The starting design was an antibody Fv of 225 residues, modelled against a largely helical face of a DUF3263 domain-containing protein.

Target sequence: MLTDRDIHMLDFERRWWRDPSAKREAIRSEFGVSPVRYFQQLNNLISQPDALDYDPVLVRMLLRRRDG

Starting design: VH: EVQLQQSGTVLARPGASVKMSCEASGYTSTKFIMHWVKQRPGQGLEWIGAINPKNGQTSYIQKFKGKAKLTAVTSTTSVYMELSSLTNEDSAVYYCTLLSFRTYRNYWGQGTLVTVSA VL: EIVLTQSPVTLSVTPGDSVSLSCRASRDVGNLLHWFQQTSHESPRLLIKYGSLLESGIPSRFSGSGSGTDFTLSINSVETEDFGMYFCQQRYSHPYTFGGGTKLEIK

The predicted pose of the binder on its target:
Amino acid sequence: MLTDRDIHMLDFERRWWRDPSAKREAIRSEFGVSPVRYFQQLNNLISQPDALDYDPVLVRMLLRRRDG
Amino acid sequence: EVQLQQSGTVLARPGASVKMSCEASGYTSTKFIMHWVKQRPGQGLEWIGAINPKNGQTSYIQKFKGKAKLTAVTSTTSVYMELSSLTNEDSAVYYCTLLSFRTYRNYWGQGTLVTVSA
Amino acid sequence: EIVLTQSPVTLSVTPGDSVSLSCRASRDVGNLLHWFQQTSHESPRLLIKYGSLLESGIPSRFSGSGSGTDFTLSINSVETEDFGMYFCQQRYSHPYTFGGGTKLEIK
């Protein structure tokens, strides 16, 4: 079962982020962690079956970006 | 505005079961996790478990496995908790609570008082 | 299951005092530690999320610090509406757990 942080991260990724610098600042203000730590956590999250079940289109897209 | 409305006070006998409800008004998405919390009079908060209404997936703390059963109705924003084999230890206020995925604000129901007495 | 130990159990203060409440986790929970307030017979409300982030609508006299296993909730200049119970909760992993609470009471 996904945690509340997991759902927060997936919903955060669903937003349209045009400016990488703005995204990094939002990561700090919304999650209280560095962007490096955030992306490590996201990478682990999108490999989980529960994440795919929550949002298949988003998670498949994120997996393609990570692996491609 | 999101509001969590819980069902009313329950008076029950030992050994019975009770089913209580929590309805999320003003919340139109099924993308939330509903959590349930127990508080005995003059005592702290105990996390019981959680349910994802979209897929029915549940998680429970060990103490409440077999005691509490969480269910949801996918056509509504209603979540239910059933407590079985009631004892005096089950006399408490039971809260539902959720974190809104849109605003990341936390909402709590008003609580349901359960009193178990012979 | 992750055990959260709050201290002190009770803290008696006069309005205007500044105080710190402690929460210690039995293992590293990162910053996934949240603080709730419960006054009188009302439902709890979230004060601090992710160890240090102030929830919307919460006065700035509340602040949170710490990560890993040691967390602190600070109240700068306690006001009369602040008296009540304070609970920490970890949301690092299921099952979630609460600390035992700290009662903030008027001296």

Residues are numbered sequentially along each chain, without an antibody numbering scheme. Target D4 formed a salt bridge with light-chain R91 and hydrogen bonds with heavy-chain H35 and, through its backbone, light-chain Y96. Target M1 lay among heavy-chain I33, A50 and Q57 and light-chain H94. Light-chain N31, Y50 and L53 covered target E30 to G32, while heavy-chain F101 and Y104 rested on target D11 and H8, respectively. All structures and effects on binding described here came from computation, and none from experiment.

## Trial 1

Our model suggested that heavy-chain I51Y and N55Y with light-chain L53T severely hindered recognition of the target. Heavy-chain N55 had hydrogen-bonded to target D53, and light-chain L53 had covered target E30 to G32. The variant could not be placed reliably, so the cause remained unresolved.

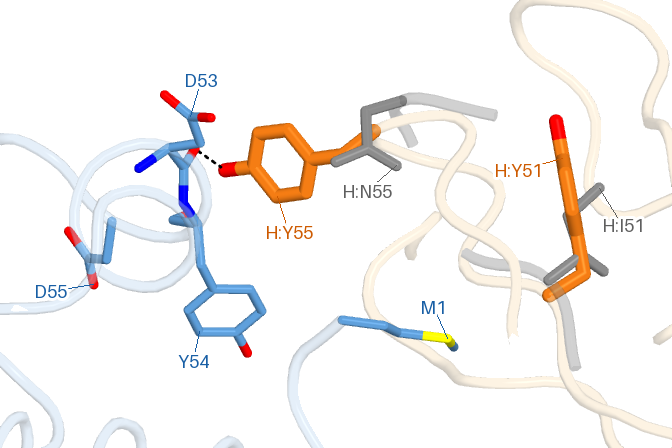
Heavy-chain N55Y and I51Y near target M1, D53 and Y54, with old side chains gray, new ones orange and target residues blue. Throughout, dashed lines are the polar contacts of just the one model drawn; the text goes by what most predictions agree on, which may be fewer bonds.

## Trial 2

With heavy-chain K31D and Y104Q and light-chain Y96R, the binder was predicted to bind far less tightly than the incumbent. The original residues had touched target Y54, H8 and D4, respectively. No dependable complex emerged to show what their replacements did.

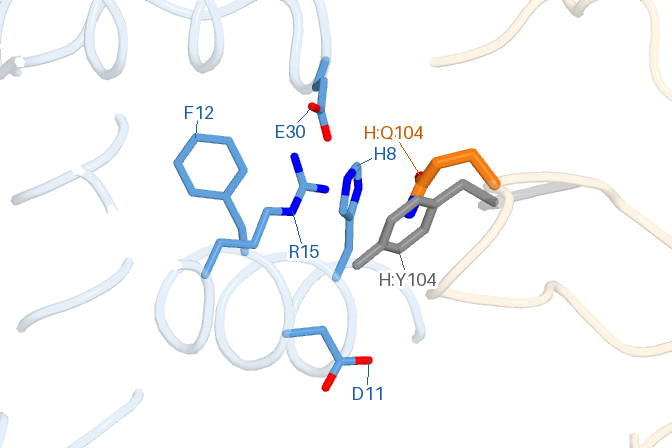
Heavy-chain Y104Q, superimposed on the incumbent's pose, near target H8, D11 and R15.

## Trial 3

For light-chain L53D, S93Y and Y96L, the predicted outcome was a large loss of affinity. The binding mode was uncertain. An aspartate near target E30 may have been repelled, but the loss of the tyrosine against target D4 was an equally plausible cause.

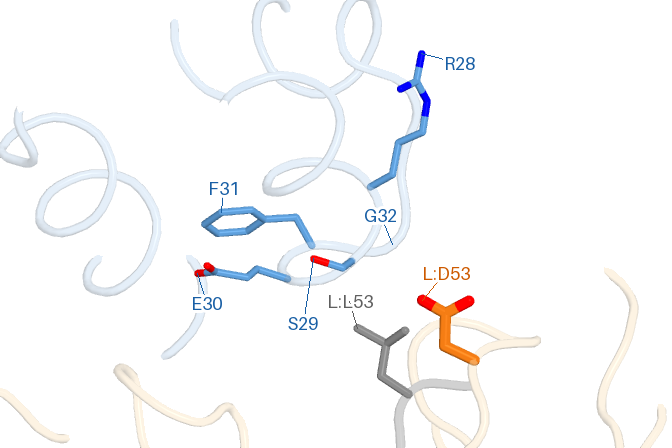
Light-chain L53D beside target R28 to G32.

## Trial 4

The light-chain N31M, L53P and Y92L variant was expected to bind less tightly than the incumbent. Methionine lost the asparagine's hydrogen bond to the target F31 backbone, and proline gave up the leucine's packing, while position 92 still only grazed target T3. A looser hold around target F31 probably contributed.

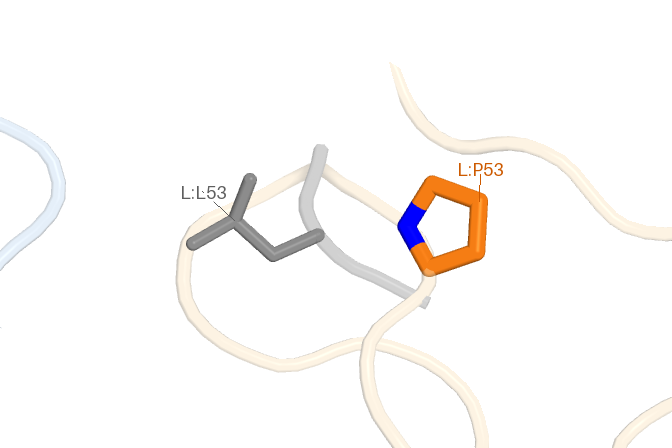
Light-chain L53P, with the earlier binder superimposed on the new pose and no target residue near enough to draw.

## Trial 5

The variant with heavy-chain I33M and F101R and light-chain L53N performed far worse than the incumbent in the model. Methionine kept target M1 but lost I7, arginine met target Y54 instead of D11, and asparagine made no lasting contact. The binder also shifted, breaking the hydrogen bond between heavy-chain H35 and target D4.

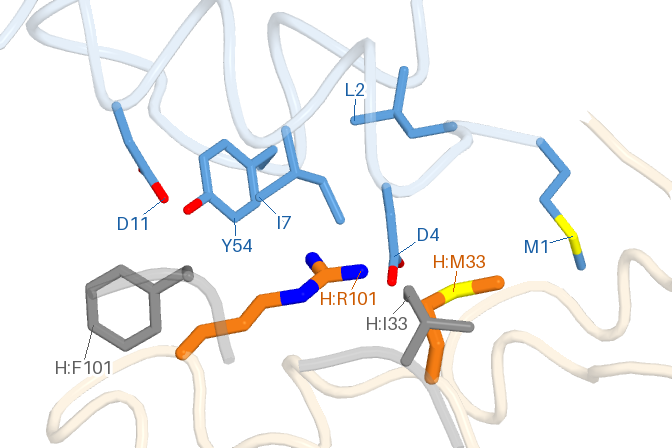
Heavy-chain I33M and F101R with target M1, I7, D11 and Y54.

## Trial 6

Under light-chain Y96G, predicted binding suffered greatly. The tyrosine had lain against target D4 and bonded to its backbone, and without it no reliable pose was found. This lone substitution suggested that the side chain helped to seat target D4, although glycine may also have loosened the loop.

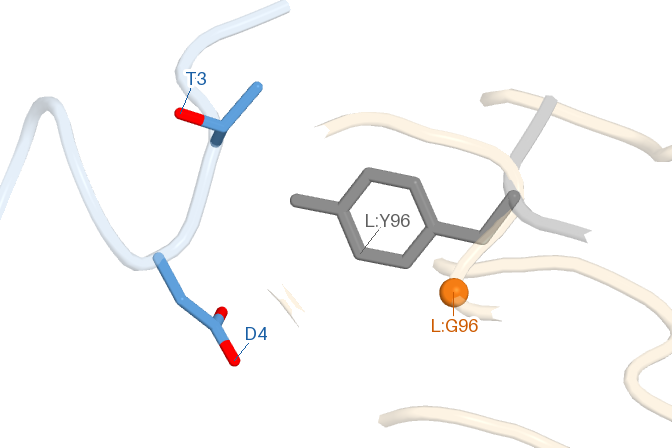
Light-chain Y96G beside target T3 and D4.

## Trial 7

Our model suggested that light-chain H94Y enhanced recognition of the target. Histidine had reached only target M1, whereas tyrosine lay along M1, L2 and T3 and hydrogen-bonded to the L2 backbone. Its longer reach and hydroxyl probably suited this N-terminal loop. Light-chain Y96 also gained a hydrogen bond to target D4, and the variant became the incumbent.

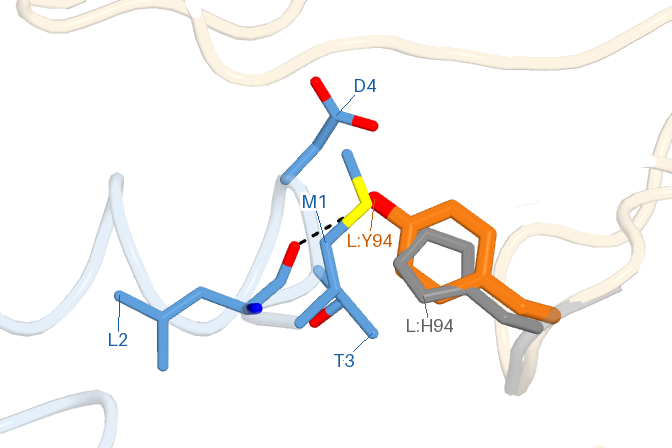
Light-chain H94Y beside target M1 to D4.

## Trial 8

With light-chain Y50S, the modelled binder appeared to bind about as tightly as the incumbent. Tyrosine had contacted target R5, H8, E30 and F31. Serine instead hydrogen-bonded to target R5, as did light-chain N31, perhaps offsetting the lost packing. The substitution was not kept.

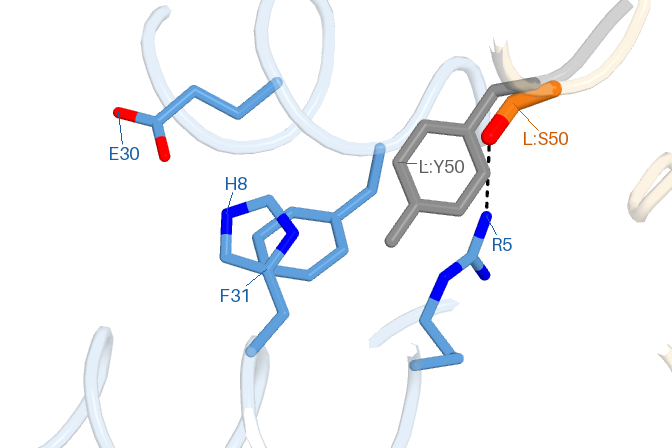
Light-chain Y50S with target R5, H8, E30 and F31.

## Trial 9

For light-chain Y94I, the prediction was a large loss of affinity. Isoleucine retained target M1 but lost L2, T3 and the backbone hydrogen bond, and heavy-chain Q57 lost its bond to target D50. Hydrophobicity alone seemed insufficient at this position.

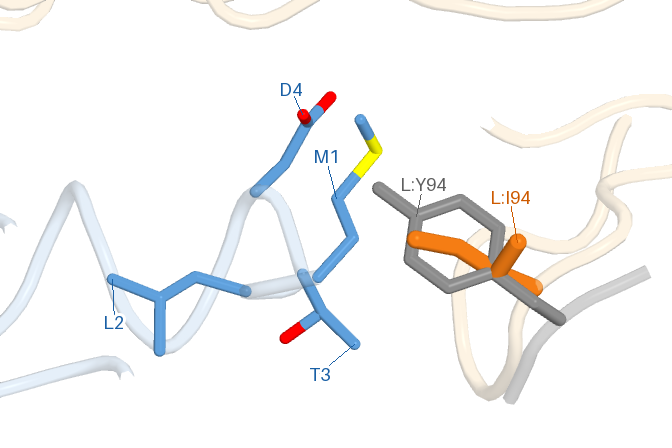
Light-chain Y94I beside target M1 to D4.

## Trial 10

Taken alone, heavy-chain R102V was predicted to leave binding about as tight as the incumbent's. Neither side chain engaged the target consistently, which probably explained the tolerance. Arginine was retained.

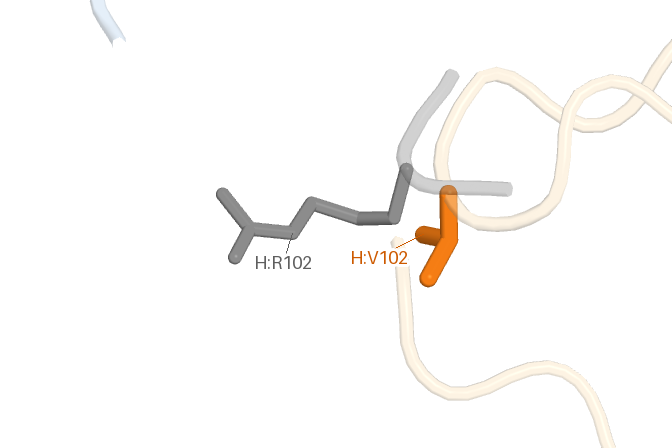
Heavy-chain R102V, with no target residue near enough to draw.

## Trial 11

The variant with heavy-chain I33H and A50L and light-chain Y96S was computed to perform far worse than the incumbent. Isoleucine had rested on target M1 and I7, alanine had brushed M1, and tyrosine had bonded to D4. No trustworthy pose remained; as in trial 6, removing the tyrosine may have contributed.

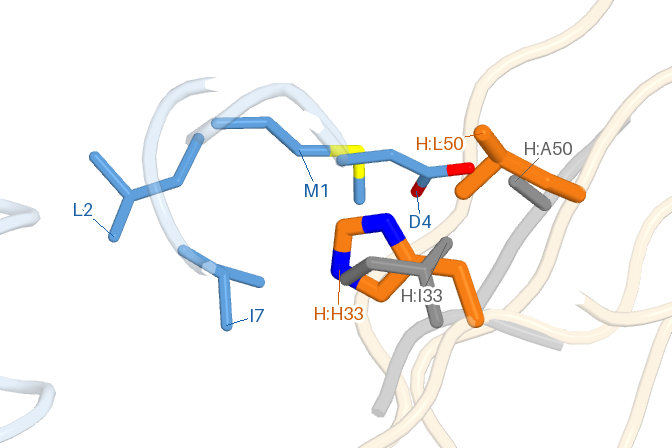
Heavy-chain I33H and A50L near target M1, L2, D4 and I7.

## Trial 12

With heavy-chain N52L and light-chain L32V and Y92N, predicted binding improved. Heavy-chain N52 had scarcely reached target M1, whereas leucine settled against target Y54, whose ring offers a suitable nonpolar surface. Heavy-chain K54 also packed there, and heavy-chain I33 exchanged target M1 for T3 and D4. Contacts at the two light-chain positions changed little, but no substitution was tested separately. All three passed into the new incumbent.

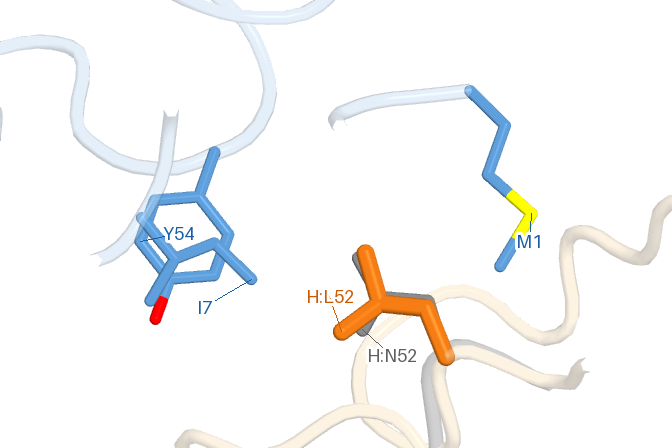
Heavy-chain N52L with target M1, I7 and Y54.

## Trial 13

Our model suggested that light-chain V32F, Y50I and Y94F hindered recognition. Light-chain F32 still touched target R5, while I50 kept only target F31. Light-chain F94 preserved the tyrosine's packing but, lacking a hydroxyl, lost the bond to target L2. Light-chain L53 also left target E30 to G32, so several losses could have contributed.

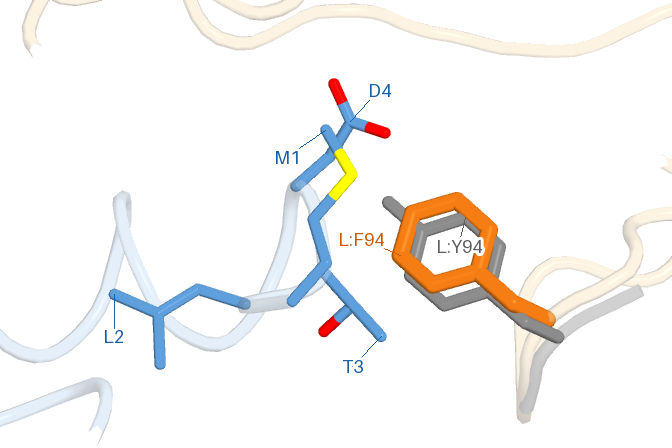
Light-chain Y94F beside target M1 to D4.

## Trial 14

With light-chain L53E, the binder was predicted to bind less tightly. Leucine had spanned target S29 to G32, whereas glutamate touched only G32. A carboxylate was probably a poor replacement for nonpolar packing, especially near target E30.

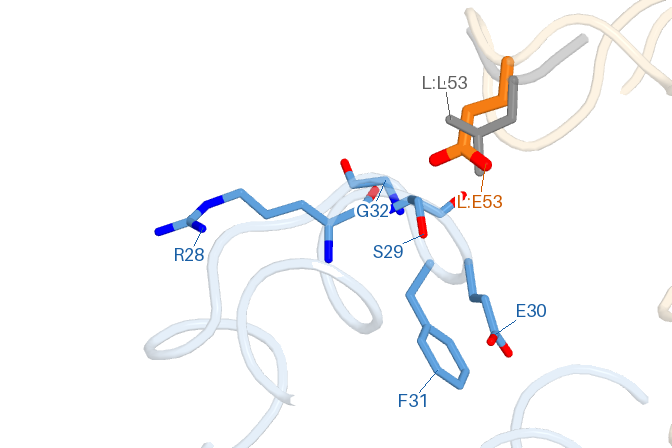
Light-chain L53E beside target R28 to G32.

## Trial 15

For heavy-chain K31R and R102D with light-chain G30D, the predicted outcome was essentially unchanged affinity. Heavy-chain R31 gained a salt bridge to target D11 but stayed near the like-charged target R14, and heavy-chain D102 remained peripheral. Light-chain D30 paired with target R5 and R37 and hydrogen-bonded to Q41. The cost of desolvating these charges may have cancelled their benefit, and the incumbent stood.

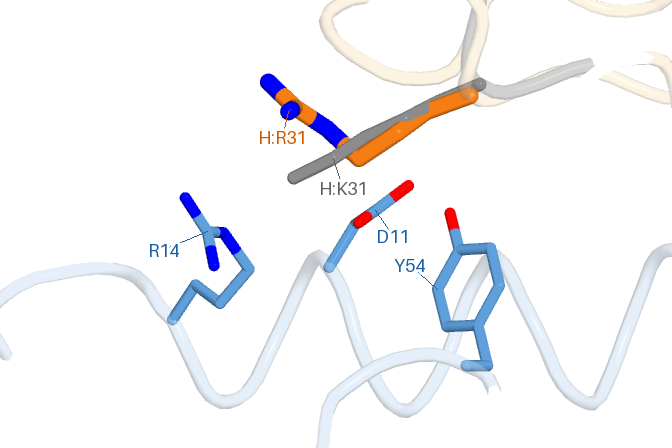
Heavy-chain K31R with target D11, R14 and Y54.

## Trial 16

The variant with heavy-chain K31L and light-chain N31Y and Y96N was expected to bind less tightly than the incumbent. Leucine met target Y54, and the new tyrosine met target R5, V33 and R37. Hydrogen bonds from the replaced light-chain residues to target F31, G32 and D4 disappeared, however, and the added packing apparently did not compensate.

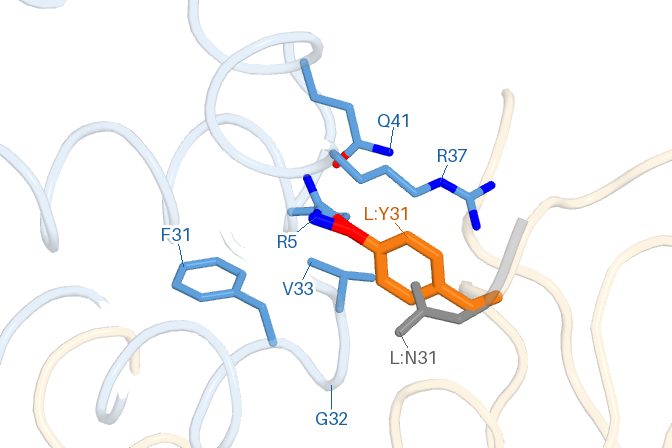
Light-chain N31Y near target R5, F31, G32, V33 and R37.

## Trial 17

The heavy-chain T58S variant performed on par with the incumbent in the model. Both side chains only skimmed target M1, so the methyl group seemed dispensable. The substitution was not carried forward.

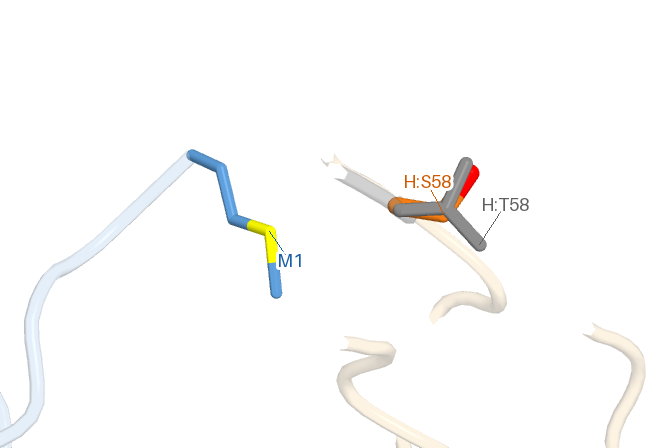
Heavy-chain T58S near target M1.

## The resulting design

The best design came from trial 12 and was predicted to bind far better than the start. It carried heavy-chain N52L and light-chain L32V, Y92N and H94Y.

Final design: VH: EVQLQQSGTVLARPGASVKMSCEASGYTSTKFIMHWVKQRPGQGLEWIGAILPKNGQTSYIQKFKGKAKLTAVTSTTSVYMELSSLTNEDSAVYYCTLLSFRTYRNYWGQGTLVTVSA VL: EIVLTQSPVTLSVTPGDSVSLSCRASRDVGNVLHWFQQTSHESPRLLIKYGSLLESGIPSRFSGSGSGTDFTLSINSVETEDFGMYFCQQRNSYPYTFGGGTKLEIK

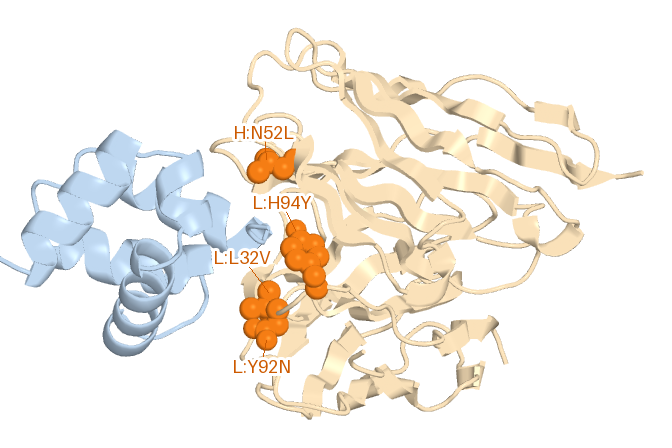
The final complex, with the target pale blue, the binder pale orange and side chains that differ from the start as orange spheres.

The predictions favored a binder that surrounded target D4 with polar partners: heavy-chain H35 and light-chain R91 and Y96. Single substitutions supported tyrosine at light-chain 96, tyrosine at light-chain 94 to cover target M1 to T3 and bond to the backbone, and leucine at light-chain 53 against target S29 to G32. Evidence for leucine at heavy-chain 52 against target Y54, and for a hydrogen-bonding asparagine at light-chain 31, came only from combined substitutions.

Light-chain 50 and heavy-chain 58 tolerated serine, and heavy-chain 102 tolerated valine, while extra salt bridges brought no evident gain. The predictions disfavored every variant that replaced light-chain Y96 or L53, as well as a branched aliphatic side chain in place of light-chain Y94.